# Tuning a minibinder against a YbgC/FadM family acyl-CoA thioesterase

A histidine on a helix, ringed by aromatic and charged side chains of the binder, was the most distinctive residue of this site. It belonged to the target, a YbgC/FadM family acyl-CoA thioesterase from Phyllobacteriaceae, and its partner was a 93-residue minibinder. All structures and binding effects described here were computed, not measured.

Target sequence: MSENADNGKSGGTLIVPLDGAVEDGVHRFTARIYYADTDFSGAVYHARYLELLERGRSDYLRCLGVYHTELAGRDTPLFWVVRRMEIDFRAAARIDDIVIVETRLAELHKARIVMAQTILRDGAPILTASVTAALINDRGRPQRMPREWVALFGGTLS

Starting design: GDFLHFKLKFDFPDSGSFPLFFKYFFFLDKILRKLFSSFMKYVKKNTNLSPEQMRRLRRFVQRIFFEIFFSLTEKIYKKLKKNDKKKKKLKKS

Here is the predicted structure of the unmutated complex.
């Protein structure tokens, strides 16, 4: 049905996965911008974009079976930490905008990964980022990823 | 869109660096946007600009505040990075 009666994605019958989804090596989730994300003018605070990026990275890992709480609960606790971030803020998102956050693996190393992220509005990039995350133990030292993760992450390389 | 490309590039050498940077990044943004809002209220009260002139001015001034925000963000980052370097030197001595 054209726009005359249908708003496209029928919210009443569509259940969107909480964690987002990985397709062809790219994790995606959808978010709406709310007033809590914005200043008085309806423009998103720059820090909120970083929070959206973090959600994307965390849910990408979760979709692959890698959970922060499982890692932290190990006999040798493990944590992901950001070591490097490159961000290009191209355009501002505003109140009620719907954005898609994309995350993909760009590089796989022994104790770190590089993730390429994009925030899209209406199919157009409003932000791009390259984020280096390292796996560390509770003493802050780098830890090699388990061998089974190499295959797991390698299956998502593009 | 309405904004020029603003590019940031940061290294975070230890587990505490990014959380501390994020705290300053967020609070600086909030403070500057409050100042921007106060400035635009002053302009609205003290000028007879048309709605179109006001929109153009708001866009121009907002860009200036964002440029200030990103410039100050880079200065804070450099200061944090310098302090980490100094701290490591003291520990090694």
């Amino acid at each position: 049905m054209s726009e005359n009666a249908d708003n496209g994605k029928s919210g009443g019958t569509l259940i969107v996965p909480l964690d987002g989804a990985v397709e062809d090596g790219v994790h995606r989730f959808t978010a709406r911008i709310y007033y809590a994300d914005t200043d008085f003018s309806g423009a998103v605070y720059h820090a909120r974009y970083l929070e959206l990026l973090e959600r994307g990275r965390s849910d990408y890992l979760r979709c692959l079976g890698v959970y922060h709480t499982e890692l932290a609960g190990r006999d040798t606790p493990l944590f992901w930490v950001v070591r490097r971030m490159e961000i290009d803020f191209r355009a501002a998102a505003r109140i009620d905008d719907i954005v898609i956050v994309e995350t993909r693996l760009a590089e796989l190393h022994k104790a770190r990964i590089v993730m390429a992220q994009t925030i899209l509005r209406d199919g157009a990039p409003i932000l791009t980022a390259s984020v280096t995350a390292a796996l560390i133990n509770d003493r802050g030292r780098p830890q090699r990823m388990p061998r089974e993760w190499v295959a797991l992450f390698g299956g998502t390389l593009s | 869109g309405d904004f020029l490309h603003f590019k940031l590039k940061f290294d975070f050498p230890d587990s505490g660096s990014f959380p501390l940077f994020f705290k300053y990044f967020f609070f600086l943004d909030k403070i500057l946007r409050k100042l921007f809002s106060s400035f635009m209220k002053y302009v609205k009260k003290n000028t007879n600009l048309s709605p179109e002139q006001m929109r153009r001015l708001r866009r121009f001034v907002q860009r200036i505040f964002f440029e200030i925000f990103f410039s100050l963000t880079e200065k804070i980052y450099k200061k944090l990075k310098k302090n980490d370097k100094k701290k490591k030197k003291l520990k090694k001595s």

In the starting model, the binder's first helix lay across that histidine, His46, and the target's nearby Phe40, Tyr45, Ala47 and Leu50. A second helix brought more phenylalanines against His46, while a binder strand paired with the target strand running from Arg83 to Phe89. Each mutation below was made in the binder, and each variant was compared with the best design so far.

## 1. Ser15Pro

The short version for Ser15Pro: likely no change in predicted binding. This loop serine only grazed the target's Val81, Arg83 and Ile136, whereas proline settled against Val81 and Ile136. Meanwhile, binder Asp11 lost its salt bridge to target Arg84, and binder Phe12 slipped off target Val82 and Arg83. Gains and losses may have cancelled, and the mutation was not kept.

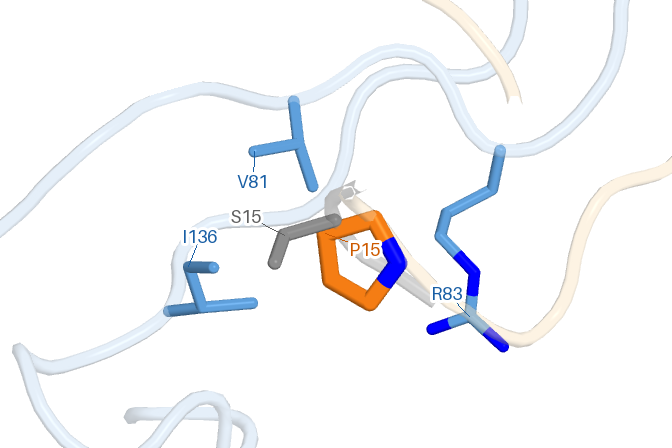
Ser15Pro beside Val81, Arg83 and Ile136, with the old side chain gray, the new one orange and target residues blue. Dashes in these pictures mark polar contacts in a single prediction; the text follows the consensus of the predictions, so the two can differ.

## 2. Asp29Glu

According to the structural model, Asp29Glu decreased binding to the target. From the first helix, aspartate touched target Tyr45 and His46 and hydrogen-bonded to the histidine's backbone and side chain. Glutamate kept these contacts and added a bond to the backbone of target Ala47, but the binder lost the Asp11 salt bridge and Phe12 packing. Fitting the longer side chain may have shifted the binder. Asp29 stayed.

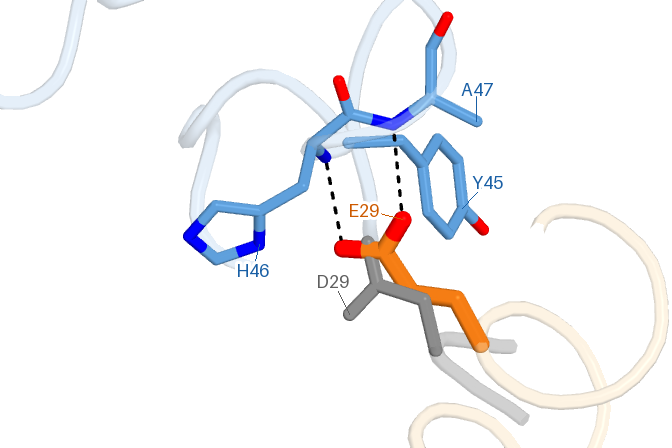
Asp29Glu with target Tyr45, His46 and Ala47.

## 3. Phe6Lys

As I read the prediction, Phe6Lys was a non-event for binding. This strand position held target Phe89 through a hydrogen bond between backbones, which lysine also made. That probably explained why such different chemistry was tolerated. The starting design remained the best so far.

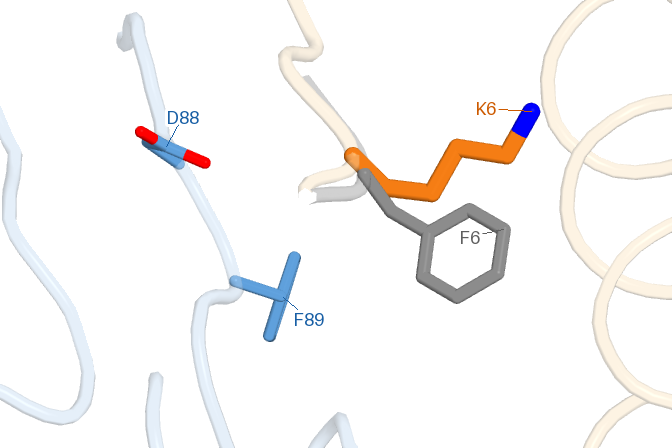
Phe6Lys with target Asp88 and Phe89.

## 4. Phe18Leu

For Phe18Leu, the model expected binding to fall sharply. The ring, on the first helix, spanned target Leu50, Val82 and Met85, while leucine reached only Val82. Binder Phe10 gained contact with Val82 and Met85, yet this hydrophobic patch between helix and strand seemed to need the larger side chain. Phe18 was retained.

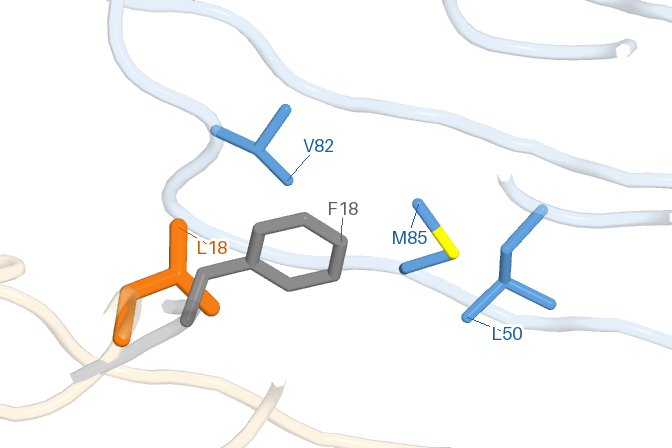
Phe18Leu with target Leu50, Val82 and Met85.

## 5. Ser37Asn

The short version for Ser37Asn: binding was predicted to worsen. Serine, on the first helix, rested against Phe40 in a target loop, but asparagine found no lasting partner. Its larger, polar amide may have fitted poorly beside the ring, and it was dropped.

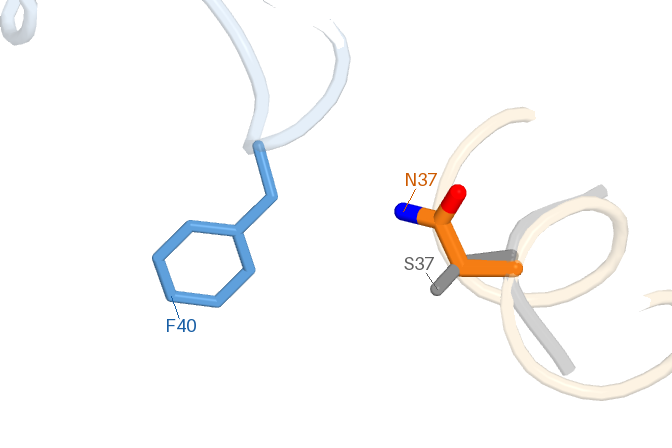
Ser37Asn with target Phe40.

## 6. Phe25Tyr

According to the structural model, Phe25Tyr greatly decreased binding. This first-helix phenylalanine nestled against target His46, Ala47 and Leu50. With tyrosine, the binder could not be placed reliably, so there were no new contacts to inspect. Plausibly, the added hydroxyl had neither room nor a hydrogen-bonding partner. Phe25 stayed.

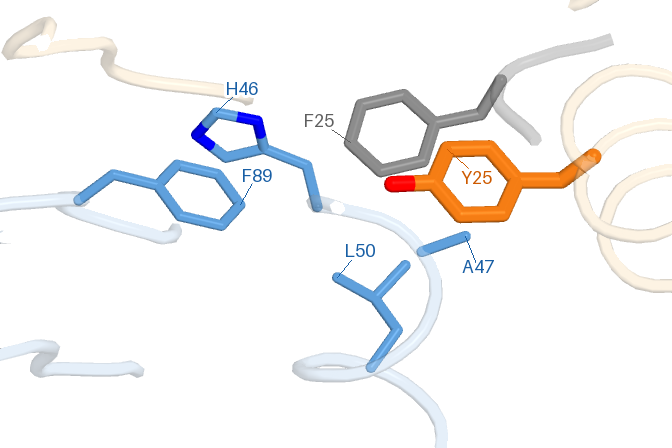
Phe25Tyr with target His46, Ala47, Leu50 and Phe89.

## 7. Asp14Glu

The way I saw it, Asp14Glu was a predicted loss for binding. The loop aspartate brushed target Arg83, and glutamate made no persistent contact. The backbone of binder Pro13 gained a hydrogen bond to Arg83, but the binder's Asp11 salt bridge and Phe12 packing disappeared. Ser15Pro had lost those without penalty, so the contacts did not fully explain the result. The variant was set aside.

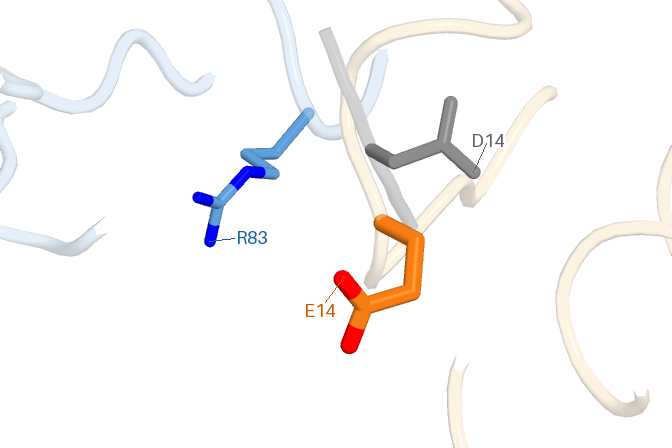
Asp14Glu with target Arg83.

## 8. Leu8Pro

For Leu8Pro, the model expected binding to drop steeply. Leucine, within the binder's strand, made a backbone hydrogen bond with target Ile87 and leaned on Phe89. Proline preserved both, but binder Phe6 lost its backbone bond to Phe89, and binder His5 left target Arg90. Proline lacks an amide hydrogen and restricts the backbone, so it probably frayed the neighboring strand pairing. Leu8 was kept.

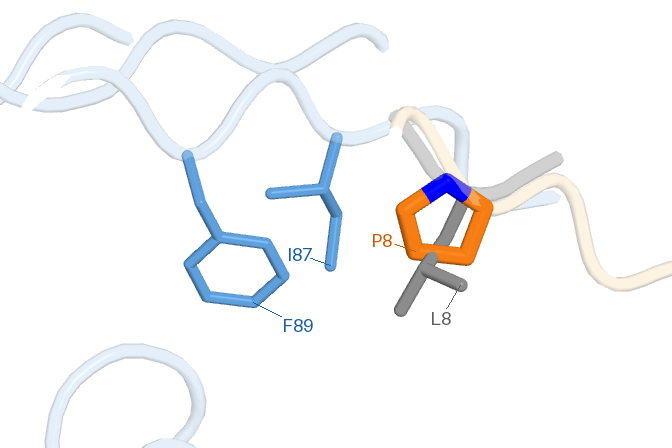
Leu8Pro with target Ile87 and Phe89.

## 9. Ser37Leu

The short version for Ser37Leu: likely worse binding, by the model's estimate. Leucine gave up serine's contact with target Phe40 and merely skimmed Asp39 and Ser41. Since polar and hydrophobic replacements had both fared worse, size looked like the shared problem. Serine remained.

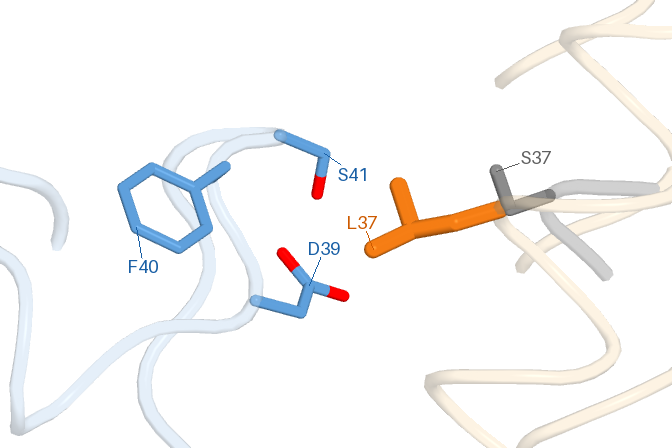
Ser37Leu with target Asp39, Phe40 and Ser41.

## 10. Phe69Leu

According to the structural model, Phe69Leu weakened binding severely. The second-helix ring had pressed against target His46, and the leucine variant yielded no trustworthy arrangement of the complex. A flat aromatic face may have been needed against the histidine, or to support the binder's own fold. The mutation was discarded.

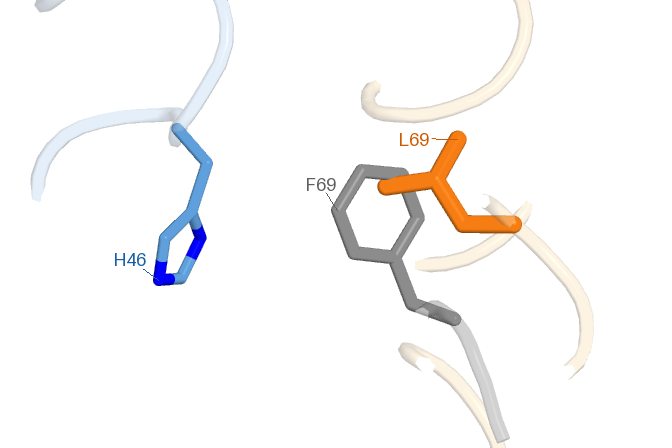
Phe69Leu with target His46.

## 11. Asp11Leu

I read Asp11Leu as a loss for modelled binding. The strand aspartate formed a salt bridge with target Arg84, whereas leucine made only glancing contact with Arg83 and Arg84. Binder Phe18 and Phe26 also lost touch with target Leu50 and Tyr45, respectively. A hydrophobic residue probably suited these arginines poorly, although the bridge itself had seemed dispensable in Ser15Pro. Asp11 stayed.

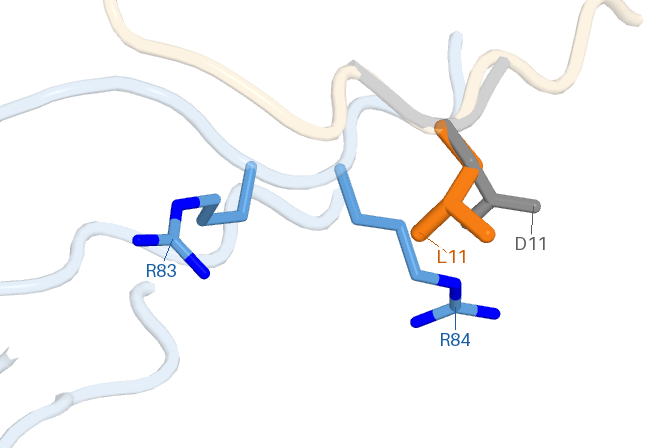
Asp11Leu with target Arg83 and Arg84.

## 12. Lys30Met

For Lys30Met, the model expected binding to fall. Lysine, on the first helix, lay against target Tyr45, which methionine scarcely reached. The binder's Asp11 salt bridge and Phe12 packing were lost too, despite new loop contacts at Pro13 and Ser15. An aromatic ring can favor a nearby positive charge, which may have given lysine the advantage. It was retained.

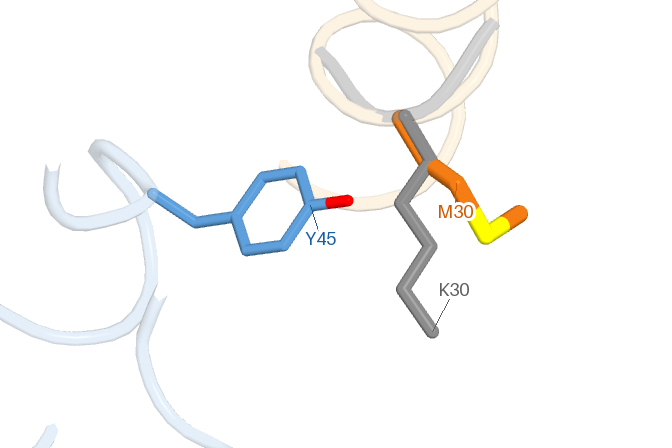
Lys30Met with target Tyr45.

## 13. Pro13Glu

The short version for Pro13Glu: binding was predicted to improve. The loop proline had hardly met target Arg83, while glutamate hydrogen-bonded to it through the backbone. Binder Leu8, Phe10 and Asp11 gained packing against target Ile87, Met85 and Arg84, respectively, though binder Phe12 lost its own.

Proline had made a similar backbone bond in poorer variants, so that bond alone was an unlikely cause. A more flexible loop may have let the strand settle, perhaps helped by negative charge near the arginines. This variant became the best design so far.

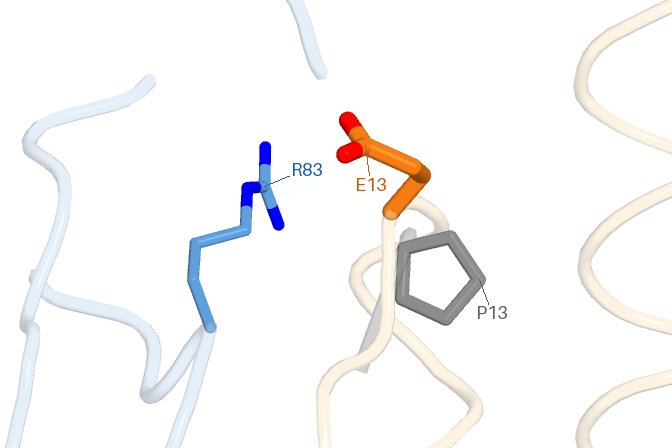
Pro13Glu with target Arg83.

## 14. Arg58Met

According to the structural model, Arg58Met, added on top of Pro13Glu, increased binding. Arginine on the second helix already touched target Phe40, and methionine extended that contact to Ser41. Binder Gln62 gained a hydrogen bond to Ser41 and binder Asp29 gained one to the backbone of target Ala47, while binder Phe26 left target Tyr45. A flexible, uncharged side chain probably fitted this loop more snugly. Both mutations were carried forward.

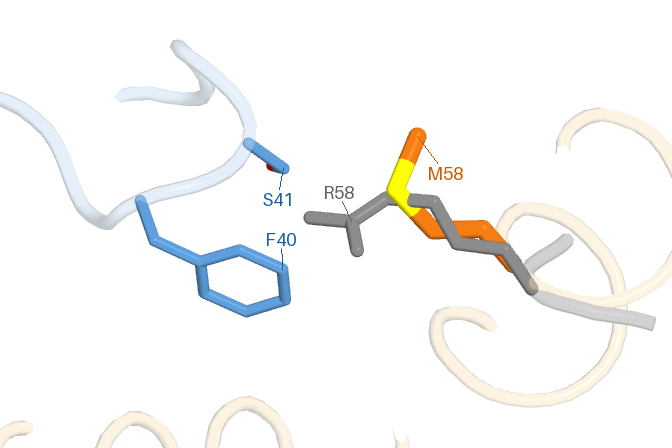
Arg58Met with target Phe40 and Ser41.

## 15. Phe66Met

The way I saw it, Phe66Met was a computed loss for binding relative to the double mutant. The second-helix phenylalanine sat against target His46, and methionine only grazed it. As at position 69, a ring seemed to serve better than an aliphatic chain, so Phe66 stayed.

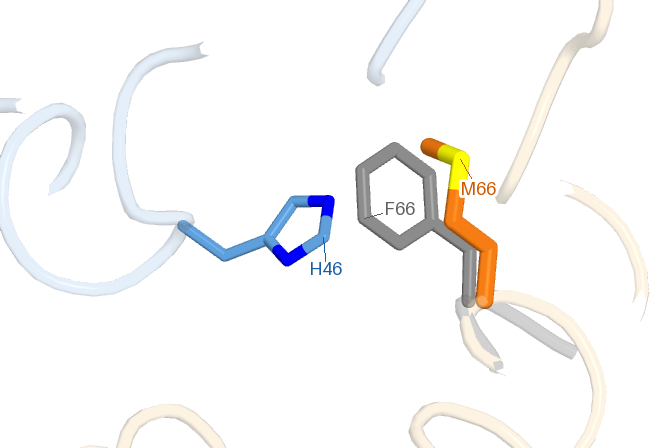
Phe66Met with target His46.

## What this target wants from a binder

The best design overall was Pro13Glu + Arg58Met, predicted to bind far better than the start, with a confidently modelled interface.

Final design: GDFLHFKLKFDFEDSGSFPLFFKYFFFLDKILRKLFSSFMKYVKKNTNLSPEQMRRLMRFVQRIFFEIFFSLTEKIYKKLKKNDKKKKKLKKS

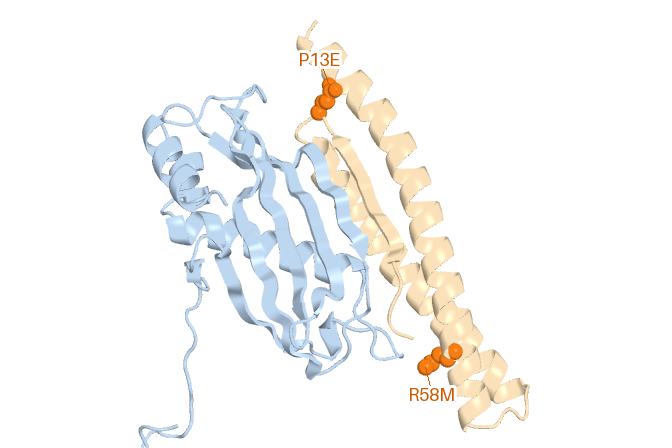
The final complex, with the target pale blue, the binder pale orange and the side chains from Pro13Glu + Arg58Met as orange spheres.

Around the target's His46, the predictions favored phenylalanine at binder positions 25, 66 and 69, and the shorter acid at 29. They also favored binder Phe18 at the Val82 and Met85 patch, and Lys30 beside target Tyr45. Binder Arg33 formed a salt bridge with target Asp39 and a hydrogen bond to His46, but was never varied.

At the target's Phe40 loop, the model preferred a small serine at binder position 37 and methionine at 58. Along the target strand, it preferred intact backbone pairing, with binder Asp11, Glu13 and Asp14 near the arginines. Binder positions 6 and 15 tolerated the replacements tried.

The predictions argued most strongly against proline within the binder's strand, leucine in place of the rings at 18 and 69, and a hydroxyl on the ring at 25. They also disfavored extra bulk at 37 and longer acids at 14 and 29, so even conservative mutations could be costly at this site.